Target, a bacterial toxin: MAGYRLTIRAEADVEAIYEYSILNFGLERASTYFDSLFDRFALLARYPGLGHDYGDITPGLRRFEQARHSIYYSRLDDGDVQILRILGQWQDPLRHL

Starting binder, a nanobody (VHH): ELQLVESGGGLVQAGGSLTVSCAASGFFFRIYAMGWSRQAPGKERELVAAITRSGSIDYADTVKGRFTISRDNAKNTLYLQMNSLKPEDTAMYYCAKFDRVDNKEADYWGQGTQVTVSG

Structure prediction before any mutation:
């Protein structure tokens, strides 16, 4: 069964997202969003091709947009997916305006 | 630094109960699946119980109905409540951390705590 791992930076991103979500949306809504994020990690592990190929920037890099965040990941040699970063997505639309 | 420190082991008579604990530090405990493995003398280490980030639980058939795994994310602590203990439950019990979802192999474990069940 395909799996996923988080880098140290991705773990820090997730922890920051968790804390922010609690403060701004309360525990129930934060927990729901948090669960959806991890469900997406599992889905990307099963279907790594769902994200966009960003290999021109960094070989093997892929990006998937999930609600308010962009998930950056790559495929490991053992078939697992490594979650590299989870960055806020709402800033990108502001840049384009 | 990542650390897993087990405690609460000891000598208990058959039919008795014992709770072992694992204090975790050095990582964001809440997001990882955690588990308990045990190793009896001359035997391979076996996964006894596991609990996921979301609270889903799985037990080895040999302990189902007798053991209860739980976690306290606020205290970064994992527990194993063992009831109706049998001599065959005698083993070194290890706290296990999984980096990978659905991996049957733990990526880290502690030094263990000895549980000895006498008849």
């Amino acid at each position: 069964m395909a799996g996923y791992r988080l880098t140290i930076r991705a773990e820090a991103d997730v922890e920051a997202i968790y804390e922010y979500s609690i403060l701004n949306f309360g525990l129930e809504r934060a927990s729901t969003y948090f669960d959806s994020l991890f469900d997406r990690f599992a889905l990307l592990a099963r279907y790594p091709g769902l994200g966009h190929d960003y290999g021109d920037i960094t070989p093997g890099l892929r990006r998937f947009e999930q609600a308010r965040h962009s998930i950056y990941y790559s495929r490991l040699d053992d078939g697992d997916v490594q979650i590299l970063r989870i960055l806020g997505q709402w800033q990108d639309p502001l840049r384009h305006l | 630094e990542l650390q897993l420190v087990e405690s609460g082991g000891g000598l208990v008579q058959a039919g008795g109960s014992l709770t072992v604990s694992c204090a975790a530090s050095g990582f964001f405990f809440r997001i990882y699946a955690m588990g308990w493995s045990r190793q009896a003398p001359g035997k391979e280490r076996e996964l006894v119980a596991a609990i996921t980030r979301s609270g889903s639980i799985d037990y080895a058939d040999t302990v189902k109905g007798r053991f209860t795994i739980s976690r306290d994310n606020a205290k970064n602590t994992l527990y194993l409540q063992m009831n109706s203990l049998k001599p065959e439950d005698t083993a070194m019990y290890y706290c296990a951390k999984f980096d990978r979802v659905d991996n049957k192999e733990a990526d880290y474990w502690g030094q263990g705590t000895q549980v000895t069940v006498s008849g």

The site combines the toxin's N-terminus, strand residues Tyr4, Arg5 and Asp80, and a helical surface. In the binder's CDR1, Phe28 lies against toxin Glu11, Val14, Glu15 and Tyr18, and Ile31 against Phe34 and Phe38. Binder Tyr32 and the Phe28 backbone hydrogen-bond to toxin Glu11, and binder Arg30 to Tyr18. Arg53 in CDR2 forms a salt bridge with toxin Asp35, while CDR3 covers the strands and N-terminus.

Numbering is sequential along each chain and follows no antibody scheme. All structures and effects on binding are computed rather than measured, reflecting how a structure prediction model judges the interface.

The first candidate carries V101N, replacing a CDR3 valine that rests on toxin Tyr4. It is predicted to bind better than the start and becomes the running best. Asn101 keeps the packing and hydrogen-bonds to the Tyr4 backbone through both its main chain and its side chain, which probably fastens the loop to the strand.

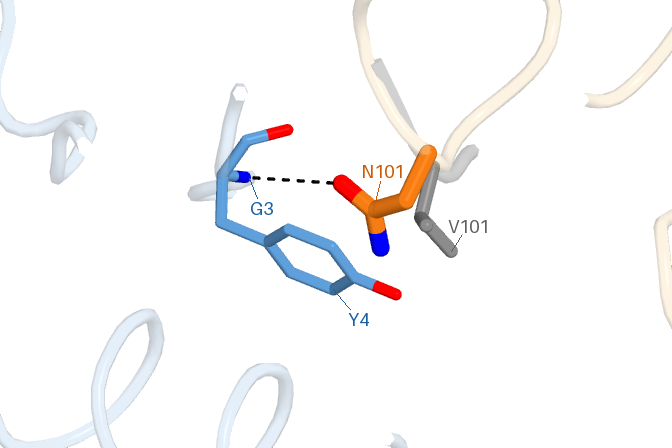
V101N beside toxin Gly3 and Tyr4, with the old side chain in gray, the new one in orange and toxin residues in blue. These views use one predicted model apiece and draw its polar contacts as dashes; the text goes by what most predictions agree on, which may be fewer bonds.

R100Y+N101P replaces that asparagine along with Arg100, which pairs with toxin Asp80 and bonds to the Met1 backbone but lies near the like-charged Arg5. The modelled interface deteriorates. Tyr100 settles against toxin Tyr4 and Phe38, and Pro101 against Gly3 and Tyr4. This packing apparently cannot repay the lost salt bridge and hydrogen bonds.

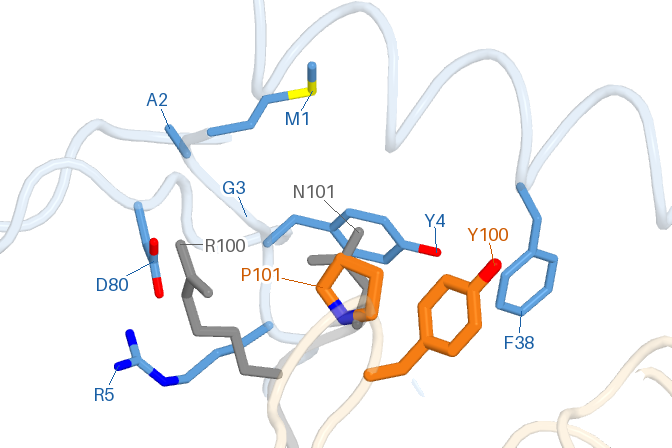
R100Y+N101P with toxin Met1, Tyr4, Arg5, Phe38 and Asp80.

N101P alone replaces the asparagine bonded to toxin Tyr4 and leaves binder Arg100 in place. The predicted loss is large, and the binder cannot be placed reliably. Proline has no backbone NH and restricts loop shape, either of which may matter in this version of CDR3.

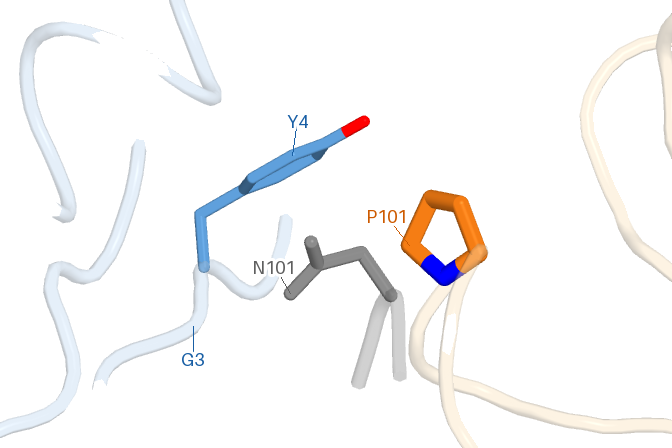
N101P next to toxin Gly3 and Tyr4.

F98S+R100Y+N101P again replaces the residues bonded to toxin Asp80 and Tyr4, together with Phe98, a CDR3 residue without lasting toxin contact. The combination is predicted to strengthen binding, and all three replacements are carried forward. Tyr100 now lies against toxin Tyr4, Arg5 and Asp80, hydrogen-bonding to the last two. Pro101 meets toxin Tyr4 and Phe38, and binder Asp102 bonds to Tyr4. Only F98S separates this candidate from R100Y+N101P, so it makes the difference in this setting. Because Ser98 also lacks steady contact, it probably acts indirectly, letting the loop seat differently.

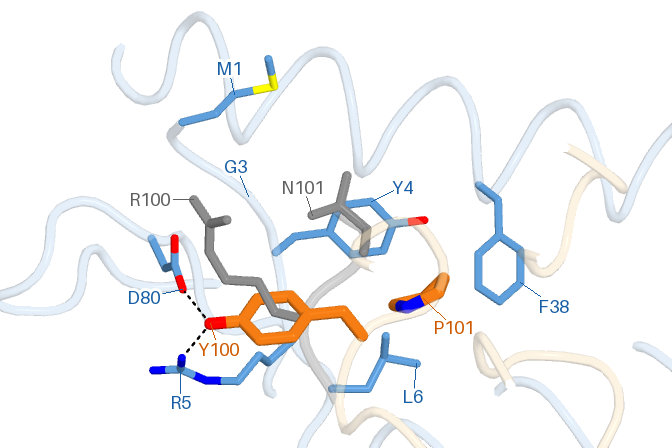
R100Y+N101P among toxin Tyr4, Arg5, Leu6, Phe38 and Asp80.

I31F+Y100V alters the isoleucine on toxin Phe34 and Phe38 and the tyrosine bonded to Arg5 and Asp80. This candidate is predicted to bind far worse, and its placement is uncertain. Valine cannot supply tyrosine's side-chain hydrogen bonds, and phenylalanine may crowd the aromatic patch, but the effects cannot be separated.

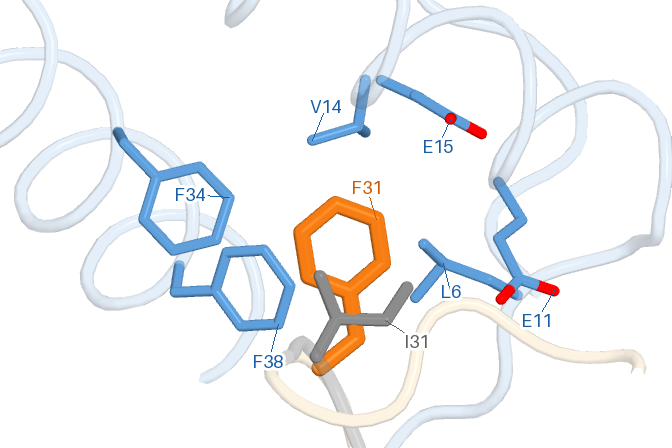
I31F near toxin Leu6, Glu11, Phe34 and Phe38.

D99Q+N103R changes CDR3 at Asp99, which grazes toxin Arg5, and Asn103, which has no steady partner. The modelled interface improves, making this the running best. Gln99 lies along toxin Arg5 and hydrogen-bonds to it, while Arg103 forms a salt bridge with Asp80 and bonds to the Met1 backbone. Binder Pro101 gains contact with toxin Leu6, though binder Asp102 loses its bond to Tyr4. The longer side chains plausibly reach polar partners that the shorter ones miss.

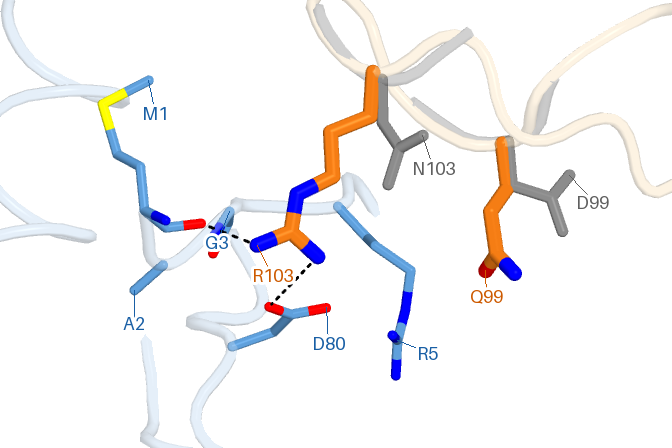
D99Q+N103R with toxin Met1, Arg5 and Asp80.

Y100I puts a branched aliphatic residue in place of the tyrosine spanning toxin Tyr4, Arg5 and Asp80. The result is a large predicted loss. Ile100 only brushes these residues, binder Gln99 loses its bond to Arg5, and binder Phe28 and Pro101 leave toxin Tyr18 and Phe38, respectively. The tyrosine thus appears to position much of the interface.

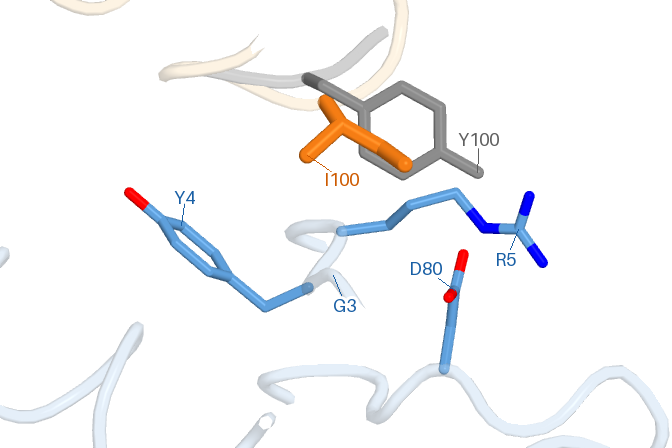
Y100I beside toxin Gly3, Tyr4, Arg5 and Asp80.

F28H+Q99W+Y100N replaces the phenylalanine on the toxin's helical surface and both residues bonded to toxin Arg5. It is predicted to destabilize the complex severely. No dependable arrangement emerges, so lost hydrophobic packing and disrupted bonding at Arg5 remain only possible causes.

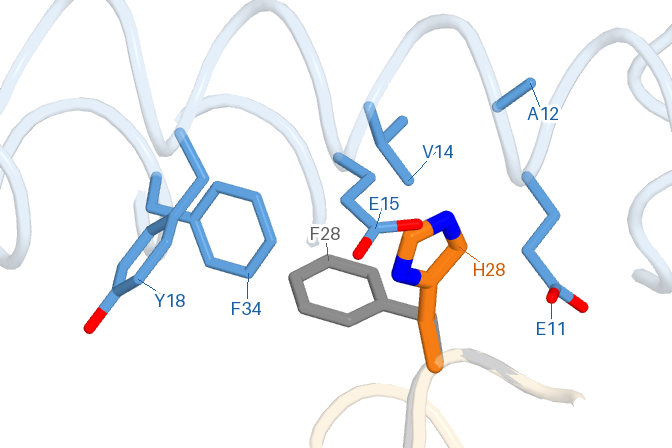
F28H laid onto the earlier design's pose, near toxin Glu11, Val14, Glu15 and Tyr18.

R53W+Y100F exchanges the arginine paired with toxin Asp35 and removes the hydroxyl from the tyrosine bonded to Arg5 and Asp80. The modelled interface deteriorates sharply. Trp53 rests on toxin Phe34, Asp35 and Phe38 without a salt bridge, Phe100 keeps only Arg5, and binder Gln99 loses its hydrogen bond. Aromatic bulk seems a poor substitute for these polar contacts, although neither replacement is tested alone.

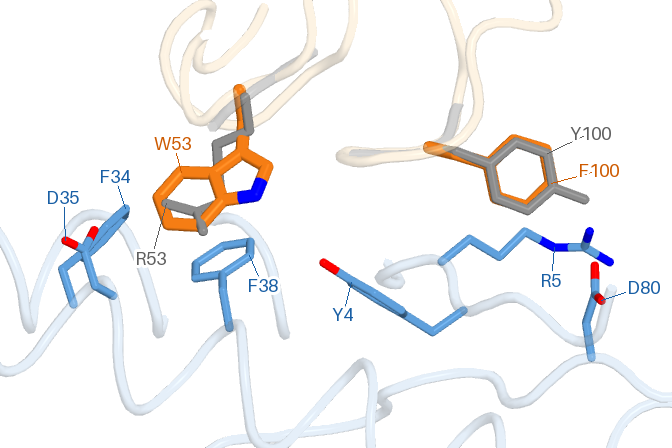
R53W+Y100F with toxin Arg5, Phe34, Asp35, Phe38 and Asp80.

I31M makes the side chain on toxin Phe34 and Phe38 longer and unbranched. It is predicted to weaken binding. Met31 keeps toxin Phe38 but trades Phe34 for Leu6 and Glu11, while binder Pro101 loses Leu6. The compact isoleucine probably fits without competing with CDR3.

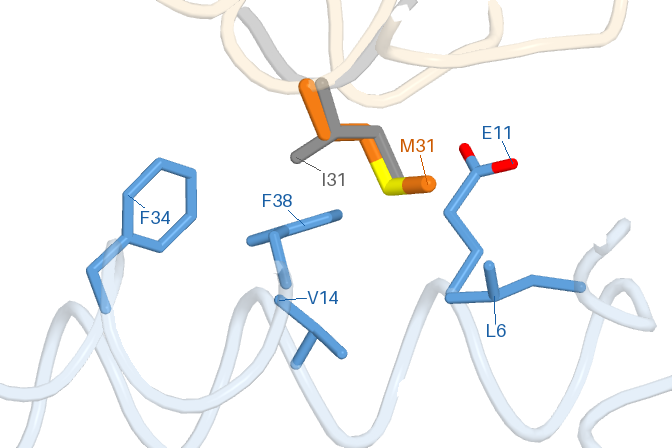
I31M among toxin Leu6, Glu11, Val14, Phe34 and Phe38.

I31P+Y100R+R103Y replaces the same isoleucine and both residues that engage toxin Asp80. Predicted binding is much worse. Pro31 retains only toxin Phe38, Tyr103 finds no stable partner, and binder Gln99 loses its bond to Arg5. Arg100 does pair with toxin Asp80, but that is apparently too little compensation.

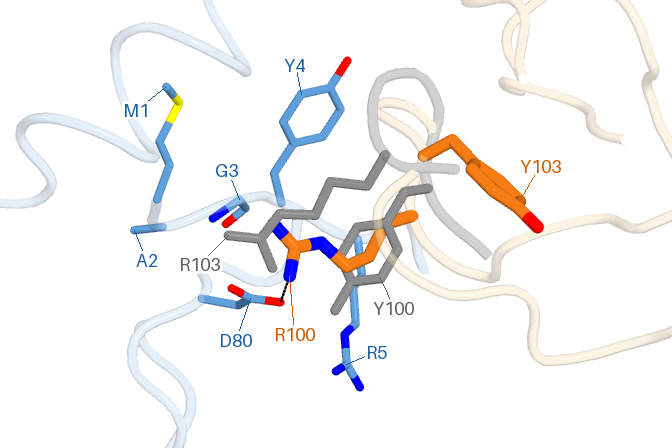
Y100R+R103Y near toxin Met1, Tyr4, Arg5 and Asp80.

R103Q substitutes a neutral amide for the arginine linking toxin Met1 and Asp80. A predicted loss follows. Gln103 merely skims the toxin's N-terminus, and although binder Asp102 regains its bond to Tyr4, the arginine's charge and reach seem to count for more.

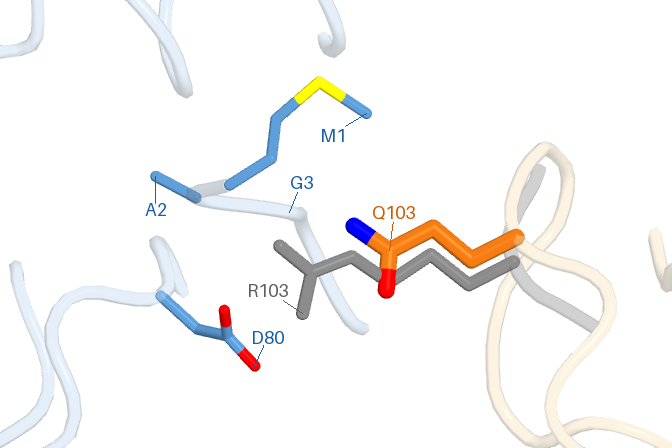
R103Q beside toxin Met1, Ala2, Gly3 and Asp80.

Y32K+Q99E+P101A alters the tyrosine bonded to toxin Glu11, the glutamine bonded to Arg5 and the proline on Tyr4, Leu6 and Phe38. It is predicted to weaken binding greatly. Lys32 forms a salt bridge with toxin Glu11, but binder Phe28 loses its hold there. Glu99 does not pair with toxin Arg5, and Ala101 keeps only Phe38. Complementary charges do not appear to offset the disturbed fit.

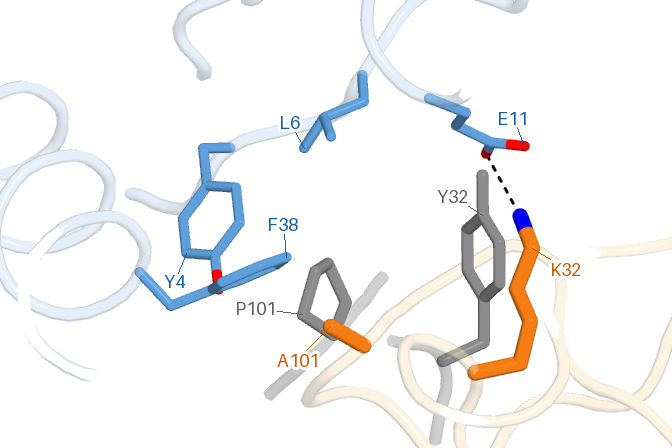
Y32K+P101A with toxin Tyr4, Leu6, Glu11 and Phe38.

R103S shortens the side chain that reaches toxin Met1 and Asp80. The candidate is predicted to bind far worse. Ser103 makes no lasting contact, binder Gln99 leaves toxin Arg5, and binder Tyr100 leaves Tyr4. This wider loosening may explain why serine costs more than glutamine.

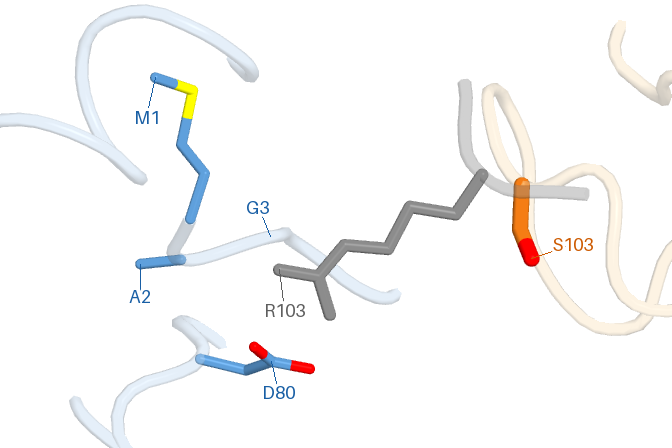
R103S near toxin Met1, Ala2, Gly3 and Asp80.

Y100R+R103G replaces the tyrosine on toxin Arg5 and Asp80 and the arginine on Met1 and Asp80. The modelled interface deteriorates greatly. Arg100 takes over the Met1 and Asp80 contacts but sits close to the toxin's positive Arg5, and Gly103 has no steady contact. Binder Gln99 loses its bond, and Pro101 loses toxin Leu6 and Phe38. Arginine seems better placed at 103, leaving 100 free for tyrosine.

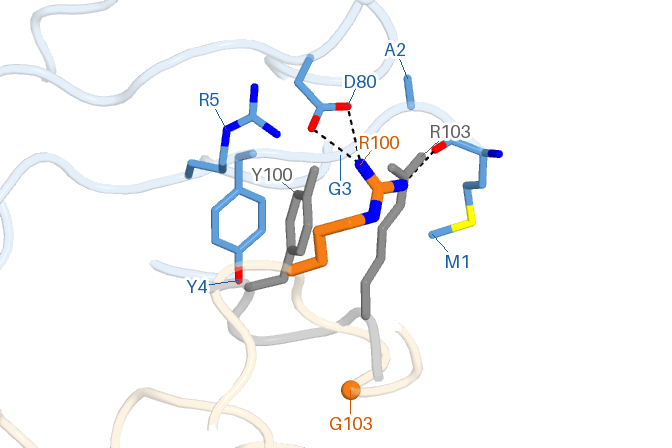
Y100R+R103G with toxin Met1, Tyr4, Arg5 and Asp80.

F28N+P101I changes the ring lying across toxin Val14 and Tyr18 and the proline against Tyr4, Leu6 and Phe38. The predicted loss is large, with no trustworthy binding geometry. A small polar residue may cover the helical surface poorly, and removing proline may reshape CDR3.

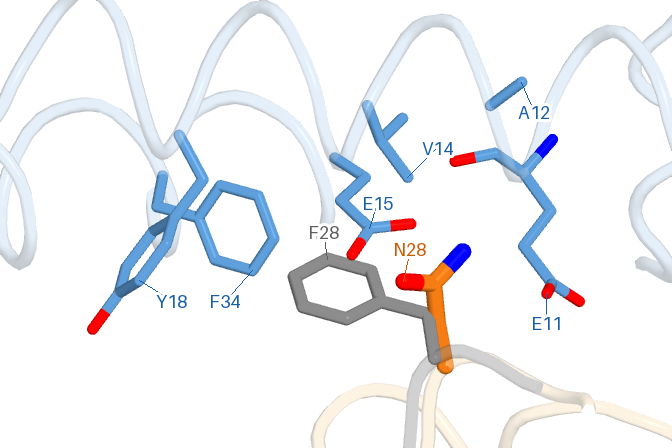
F28N laid onto the earlier design's pose, beside toxin Glu11, Val14, Tyr18 and Phe34.

F27W+R53G enlarges a CDR1 residue in glancing contact with toxin Glu11 and removes the side chain that meets Asp35 and Phe38. It is predicted to destabilize the complex strongly. Losing the salt bridge is a plausible cause, but the binder's position is too uncertain for contacts to explain the result.

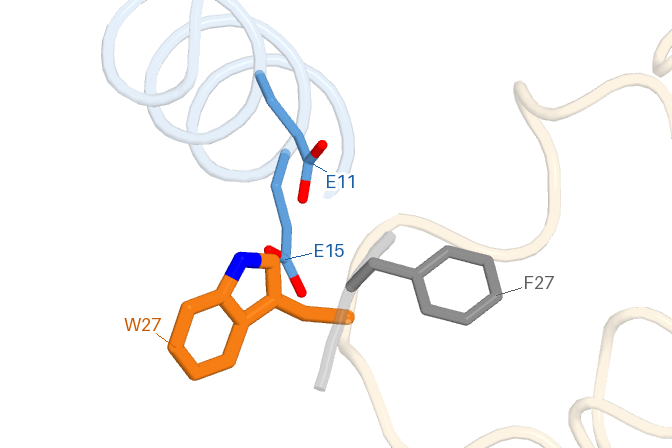
F27W laid onto the earlier design's pose, near toxin Glu11 and Glu15.

The overall best carries F98S+D99Q+R100Y+V101P+N103R and is predicted to bind far better than the start, with a confidently modelled interface.

Its sequence: ELQLVESGGGLVQAGGSLTVSCAASGFFFRIYAMGWSRQAPGKERELVAAITRSGSIDYADTVKGRFTISRDNAKNTLYLQMNSLKPEDTAMYYCAKSQYPDRKEADYWGQGTQVTVSG

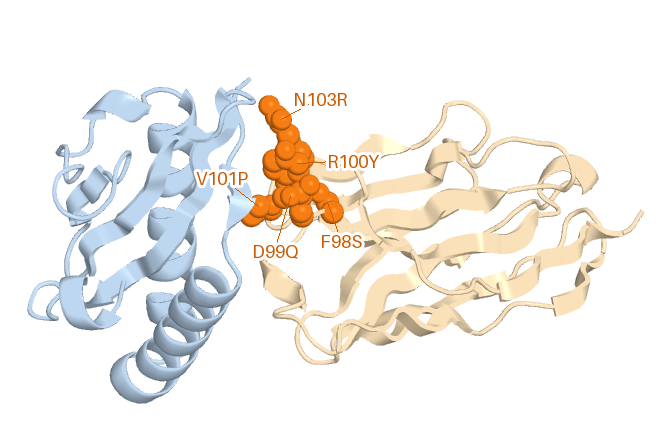
The final complex, with the toxin in pale blue, the binder in pale orange and side chains that differ from the start as orange spheres.

At the toxin's strands and N-terminus, the predictions favor a CDR3 with Tyr100 packing and hydrogen-bonding at toxin Arg5 and Asp80, and a long, positive Arg103 reaching Asp80 and Met1. Single replacements support both. Neutral, polar Gln99 is favored beside toxin Arg5, though it is only tested in combination. Pro101 suits toxin Tyr4, Leu6 and Phe38 when binder Ser98 and Tyr100 accompany it, whereas the starting loop prefers asparagine there.

On the helical surface, the predictions favor compact, hydrophobic Ile31 against toxin Phe34 and Phe38. With evidence only from combined replacements, they also favor keeping the binder's aromatic Phe28 and Tyr32 near toxin Glu11 and its positive Arg53 opposite Asp35. They argue against short or neutral residues at binder position 103, aliphatic residues or arginine at 100, proline at 101 while bulky Phe98 remains, and new contacts gained at the expense of neighboring ones.